# Reshaping a nanobody against an actinomycete acetyltransferase

A histidine on a β-strand of the target, an acetyltransferase from Actinomycetes, met two loops of the starting nanobody, CDR1 and CDR3. The site also included a charged helix and a proline-rich loop. All structures and binding outcomes here were computed, and none was measured.

Target: MIVRLAGDEDFPGFLGLAAQVEHWFGPMVEEVGFHDAVREHIRRSRALVAVSSGPELLGGLLFGAEASTHHVHWLVISEQARGKGVGRALMSDATRRWVRGPGSIEVVTFGADHPGAVASGARVFYERLGFAPAEPADPGPEGGPRQIYRRTVT

Starting nanobody: EVQVVESGGGLVQPGGSLRLSCAASGFTSSSSTLIMGWYRQAPGNQHERVAIIVGEDYTDYPDSVKGRFTISRDNAKNTGYLQMNSLKSEDTAVYYCAALWLDSGFARYWGQGTQVTVSS

Modelled complex:
Amino acid sequence: MIVRLAGDEDFPGFLGLAAQVEHWFGPMVEEVGFHDAVREHIRRSRALVAVSSGPELLGGLLFGAEASTHHVHWLVISEQARGKGVGRALMSDATRRWVRGPGSIEVVTFGADHPGAVASGARVFYERLGFAPAEPADPGPEGGPRQIYRRTVT
Amino acid sequence: EVQVVESGGGLVQPGGSLRLSCAASGFTSSSSTLIMGWYRQAPGNQHERVAIIVGEDYTDYPDSVKGRFTISRDNAKNTGYLQMNSLKSEDTAVYYCAALWLDSGFARYWGQGTQVTVSS
């Protein structure tokens, strides 16, 4: 498994990952705005992919930075690649590349009452990476509760 | 709850100018995760994106408006703007502001739209 900056050739792989999680997070694959967001992150060197020998991505990450607060805008692990440390590898690489000095990293995931909170394992995944539950976030396009998770970086 | 409100539409003559505003409120996250776009729809047509701004300074426009339209934002006020110059009759449409978030998914919040009519 290799983690690297995404290039334009990885764009279809991001759509492949998005297709696997639309039932939790709402429409993405057909959304022009999502396409623009992914392409812009690739262009700005703010997108990572995890790859192996096959053409399919093991995972993808989109990162936003602003002053001392950084945001994981998007992190999806392929269903076939879950439980293999791909998410940790992507997060470690993003932190190494883009987090300078003290601050925080934020991500939005399922709120505790969301049907996907237990089924996806996303909340536990971020907790094992050192994130803690923080403020509620705005509901997703599916109408479900969302929550900010935050990790302090010293 | 997230709310998006457009304003500044109206009737103008060809060659005129308008400035549209987009006020976004009710967010719990910082404006750093906010991507803003302007879209338009004329009767019988699909939505056309006319501007997007990502972060502080990345902007993009289709050829149909490039050089005439300028998107900007005020991060402190969570407000976006579309300056439309040299307006043409084909710019007549309902204009929508979209506030866009990536939260391991894609969230898009639309306003009600504001009518722009370019007519002699």

Numbering is sequential along each chain, making that histidine His73. Every substitution was in the binder.

## Round 1: Leu100 to Phe, Ala107 to Arg

In CDR3, Leu100 had no steady contact and Ala107 grazed target Pro141. Benchmarked against the starting design, the variant ranked higher for predicted binding and became the current lead. Phe100 lay against target Gly33, whose lack of a side chain may leave room for a ring. Arg107 hydrogen-bonded to the target's Pro139 backbone. Either could have helped.

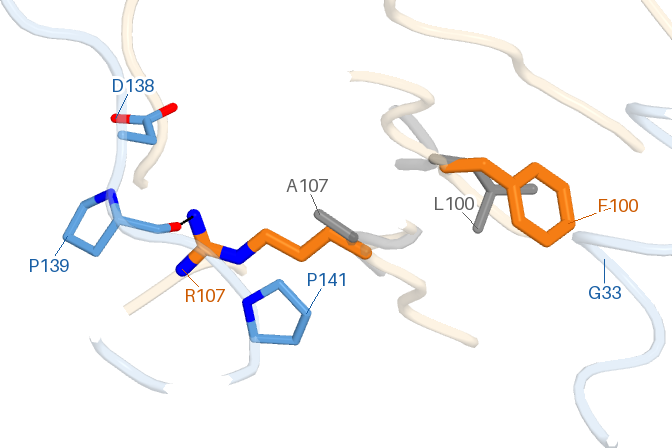
Leu100 to Phe and Ala107 to Arg near target Gly33 and Pro139, with old side chains gray, new ones orange and target residues blue. Each close-up shows one of several predicted models, with close polar atoms joined by dashes; some don't hold up in repeat predictions, and the text doesn't count them.

## Round 2: Asp103 to Ser

Asp103 in CDR3 touched target Val108 and formed a salt bridge and backbone hydrogen bond with target Arg146. Predicted binding after the substitution was weaker, so Asp stayed. Serine added a backbone bond to target His73 but lost the charge pairing, the likely cost.

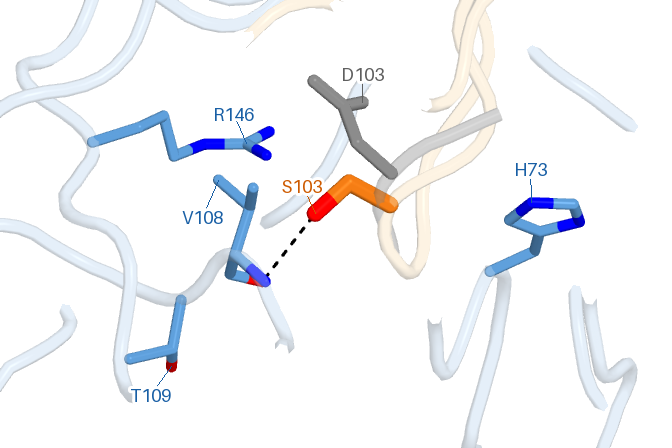
Asp103 to Ser beside target His73, Val108 and Arg146.

## Round 3: Ile52 to Thr, Gly105 to Asp, Phe106 to Ala

Ile52 in CDR2 and Gly105 in CDR3 only brushed the target, while Phe106 covered its Glu31, Gly33 and Phe34. The predicted outcome was a large loss of affinity, and all three were dropped. No reliable pose emerged. Lost aromatic packing or a poorly accommodated charge was plausible, but neither was isolated.

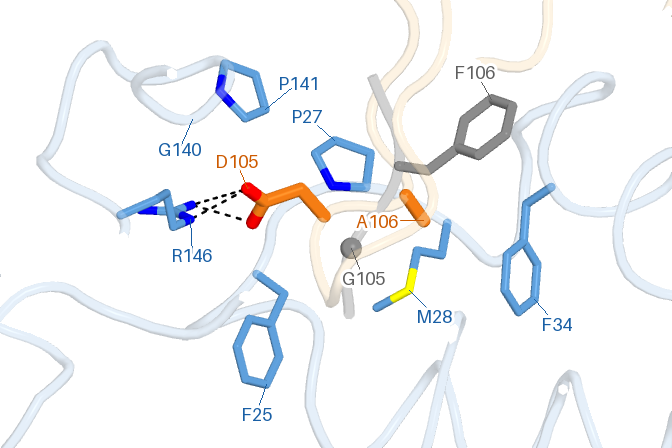
Gly105 to Asp and Phe106 to Ala near target Phe25, Met28 and Phe34.

## Round 4: Ser104 to Asp

Ser104 in CDR3 rested on target Phe25 and hydrogen-bonded to the target backbone at His73 and Val108. With Asp, the binder was expected to bind far less avidly, so Ser stayed. The complex could not be modelled confidently. A carboxylate may be ill suited beside an aromatic ring and backbone carbonyls.

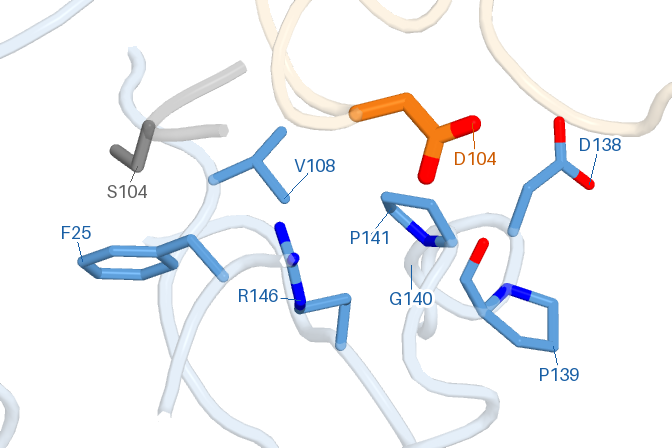
Ser104 to Asp, laid onto the earlier pose, near target Phe25, Val108 and Arg146.

## Round 5: Thr28 to Ser, Ile52 to Val

Thr28 in CDR1 hydrogen-bonded to target Asp138, and Ile52 skimmed target Glu40. Benchmarked against the current lead, the variant ranked about equally for predicted binding and was not kept. Serine preserved the bonds and valine remained peripheral, suggesting that the removed carbons mattered little.

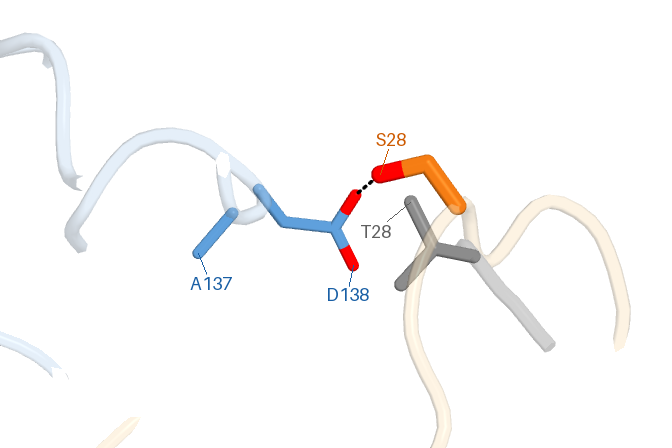
Thr28 to Ser beside target Ala137 and Asp138.

## Round 6: Phe27 to Asp, Gly55 to Ala, Asp60 to Glu

Phe27 in CDR1 grazed target Asp138. In CDR2, Gly55 grazed target Glu66, while Asp60 paired with target Arg43 near Glu40. Modelled binding afterwards was about the same, and the current lead stood. All three replacements made only glancing contact, so the lost salt bridge seemed dispensable.

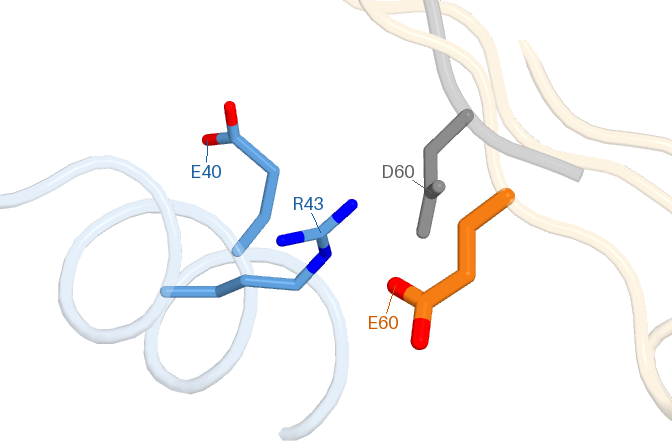
Asp60 to Glu beside target Glu40 and Arg43.

## Round 7: Asp60 to Tyr

Asp60, still paired with target Arg43, was now replaced alone. The prediction was a large loss of affinity, and Asp stayed. There was no trustworthy pose to inspect. Since Glu had given up the salt bridge without evident harm, ring bulk or the loss of negative charge seemed likelier causes.

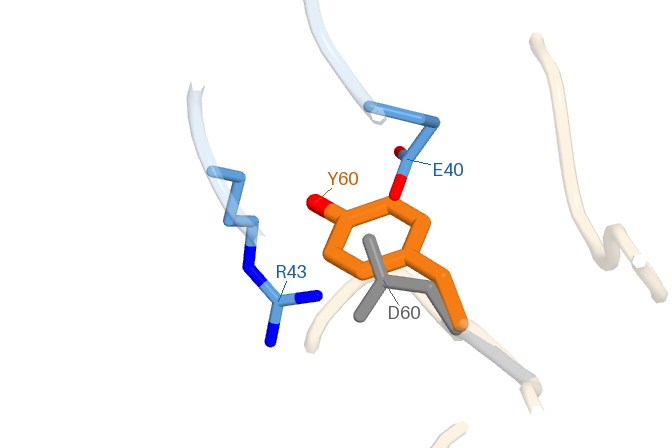
Asp60 to Tyr, laid onto the earlier pose, beside target Glu40 and Arg43.

## Round 8: Tyr58 to Phe

Tyr58 in CDR2 leaned on target Arg44. With Phe, the binder was expected to bind much as before, and the substitution was set aside. The ring kept that contact and reached target Arg46, so the hydroxyl appeared unimportant.

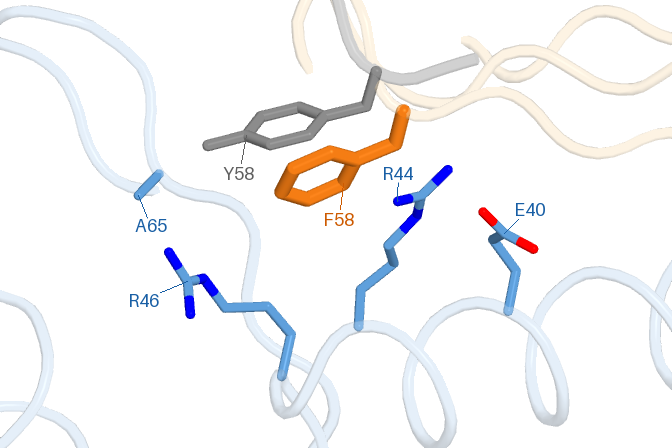
Tyr58 to Phe near target Arg44 and Arg46.

## Round 9: Ile35 to Phe, Val54 to Lys, Tyr58 to Arg

All three faced the target helix: Ile35 in CDR1 brushed its Ala37, Val54 in CDR2 brushed its Arg44, and Tyr58 rested on that arginine. Against the current lead, the variant ranked higher for predicted binding and replaced it.

Phe35 met target Ala37 and Glu40, while Lys54 and Arg58 both formed salt bridges with Glu40. Binder Glu56 paired with target Arg44, and binder Asp60 lost its bridge. Fuller packing and better charge matching probably helped, though no substitution could be credited alone.

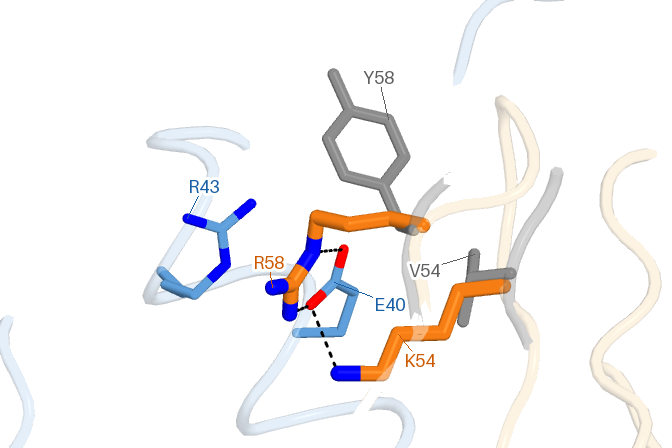
Val54 to Lys and Tyr58 to Arg near target Glu40 and Arg43, with the old binder laid onto the new pose.

## Round 10: Ser104 to Gly, Arg107 to Ser

Ser104 contacted target Phe25, His73 and Val108, and Arg107 bonded to the target backbone at Asp138 and Pro139. Computed binding after both substitutions was about the same, and neither was kept. Gly104 retained only the His73 backbone bond, and Ser107 merely skimmed the loop. Binder Phe106 gained target Met28, but the contacts did not clearly explain the tolerance.

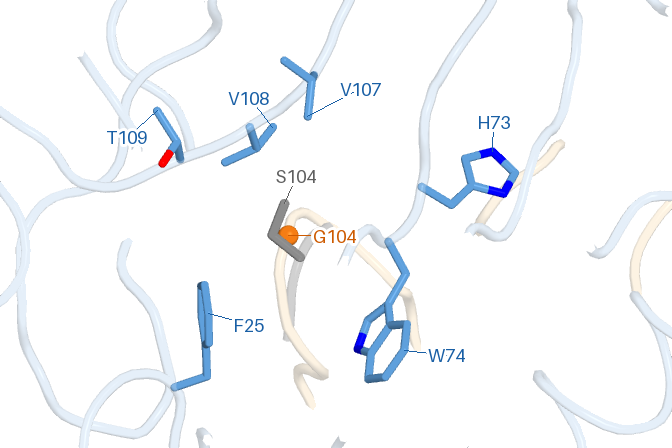
Ser104 to Gly near target Phe25, His73 and Val108.

## Round 11: Ser104 to Asn

Ser104 again started against target Phe25, bonded to His73 and Val108. The predicted outcome was a gain of affinity, and Asn entered the current lead. It kept those contacts and added hydrogen bonds to target Arg146 and the backbone of target Leu75. The longer, neutral amide probably reached partners that serine could not, and unlike Asp it could donate side-chain hydrogen bonds. The gain came despite binder Asp103 losing its salt bridge.

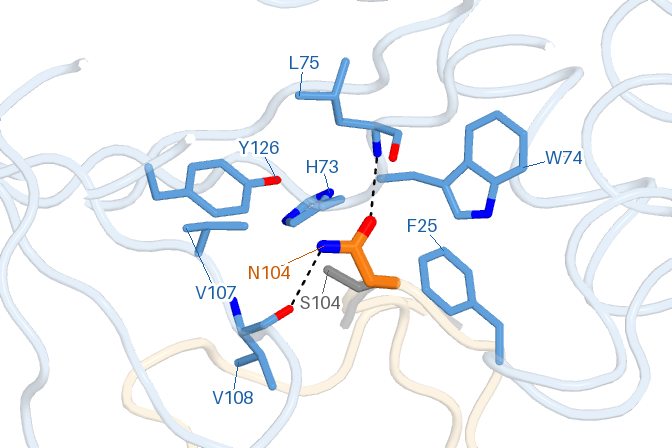
Ser104 to Asn among target Phe25, His73, Leu75 and Val108.

## Round 12: Gly55 to Phe

Gly55 lay at the fringe of target Glu40 and Arg44. With Phe, the binder was predicted to bind more avidly, and the substitution was carried forward. The ring settled against target Glu40, His41 and Arg44, probably filling space that glycine left open. Even charged side chains offer carbon surfaces for packing.

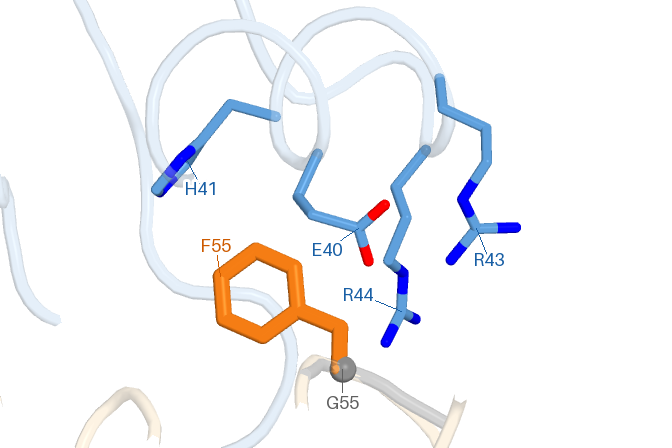
Gly55 to Phe beside target Glu40, His41 and Arg44.

## Round 13: Asn104 to Gly

Asn104 engaged target Phe25, His73, Leu75, Val108 and Arg146. Benchmarked against the current lead, the variant ranked lower for predicted binding and was dropped. Only the His73 backbone bond survived, supporting the inference that the amide side chain contributed.

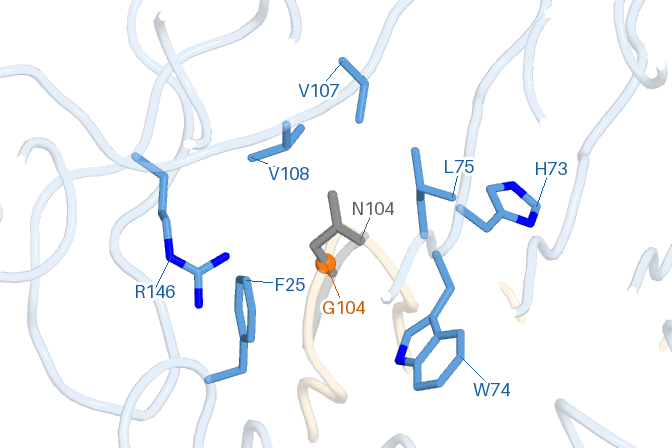
Asn104 to Gly among target Phe25, His73, Leu75 and Val108.

## Round 14: Lys54 to Phe, Asp57 to Gly

In CDR2, Lys54 now touched target Glu40 without a salt bridge, and Asp57 had no lasting contact. Predicted binding after the pair was stronger, and both were kept. Phe54 spanned target Asp36 and Glu40, while Gly57 stayed off the interface. Binder Ser29 and Ser32 gained hydrogen bonds to target Asp138 and His73, respectively. Broader packing or a more flexible loop could have been responsible.

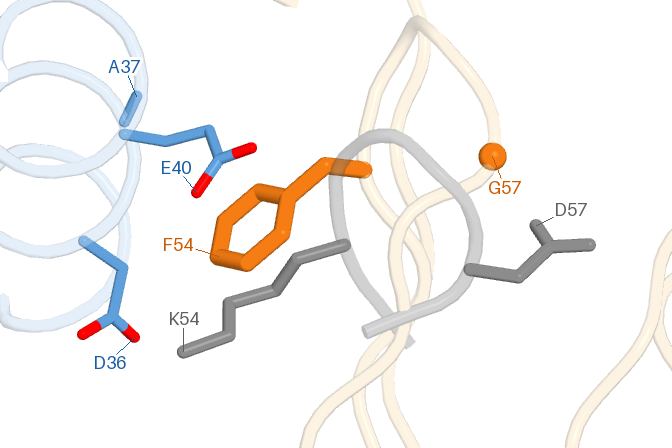
Lys54 to Phe and Asp57 to Gly with target Asp36, Ala37 and Glu40.

## Round 15: Phe35 to Ile, Arg58 to Phe

Phe35 sat on target Ala37, while Arg58 lay along target Arg43 and paired with Glu40. The prediction was a loss of affinity, so the current lead stood. Ile35 scarcely reached Ala37, Phe58 shifted to target Arg44, and the salt bridges from binder positions 56 and 58 disappeared. Thinner packing and lost charge pairing were both plausible causes.

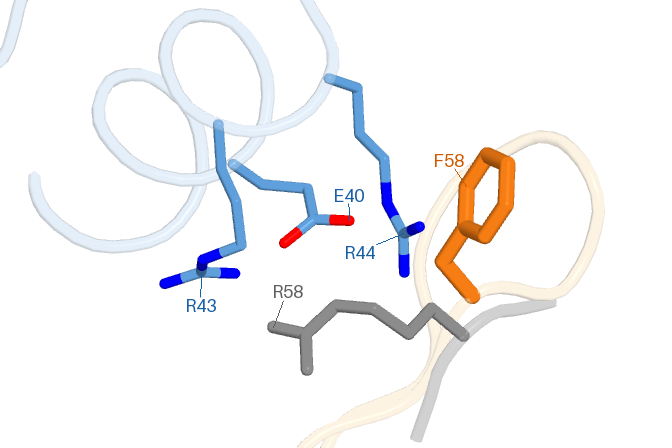
Arg58 to Phe beside target Glu40, Arg43 and Arg44.

## Round 16: Arg107 to Asn

Arg107 now formed a salt bridge with target Asp138 and rested on Pro141. With Asn, the binder was expected to bind far less avidly, and Arg stayed. Asn kept only the Pro141 contact, and several CDR1 contacts vanished. Ser had been tolerated in round 10, alongside Gly104 and before this bridge formed, so the value of Arg probably depended on its surroundings.

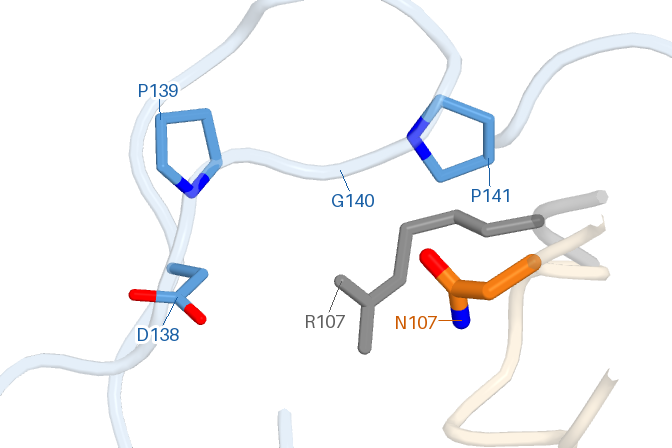
Arg107 to Asn beside target Asp138 and Pro141.

## The final design

The best design came from round 14 and ranked far above the start for predicted binding, with a confidently modelled interface. Its new residues were Phe35, Phe54, Phe55, Gly57, Arg58, Phe100, Asn104 and Arg107.

Final nanobody: EVQVVESGGGLVQPGGSLRLSCAASGFTSSSSTLFMGWYRQAPGNQHERVAIIFFEGRTDYPDSVKGRFTISRDNAKNTGYLQMNSLKSEDTAVYYCAAFWLDNGFRRYWGQGTQVTVSS

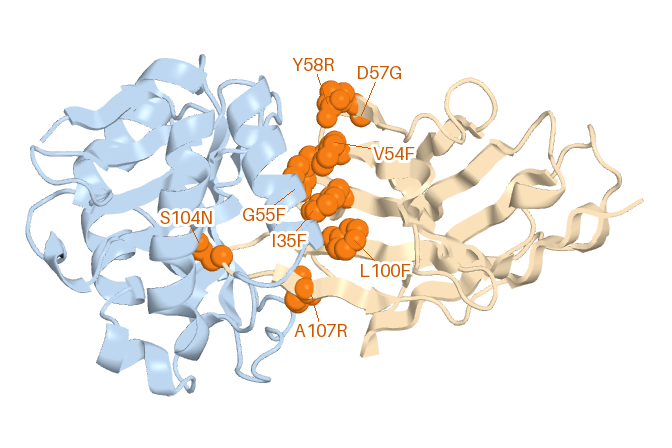
The final complex, with the target pale blue, the binder pale orange and side chains that differ from the start as orange spheres.

## What this target wants from a binder

Along the target's helical face, from Gly33 to Arg44, the predictions favored aromatic packing from binder positions 35, 54, 55, 100 and 106, though only Phe55 was tested alone. Binder Arg49, Arg58 and Glu56 complemented target Asp36, Glu40 and Arg44, respectively.

At the target strands around His73, they favored backbone pairing from CDR3, with Asp at 103 and a neutral amide at 104. Target Asp138 was best met by small hydroxyl residues at binder positions 28 and 29 and by Arg at 107.

The predictions argued against Asp at 104, Tyr at 60, Asn at 107 and Ser at 103, and against trimming Asn104 to Gly. They also disfavored combining Thr52, Asp105 and Ala106, or Ile35 and Phe58.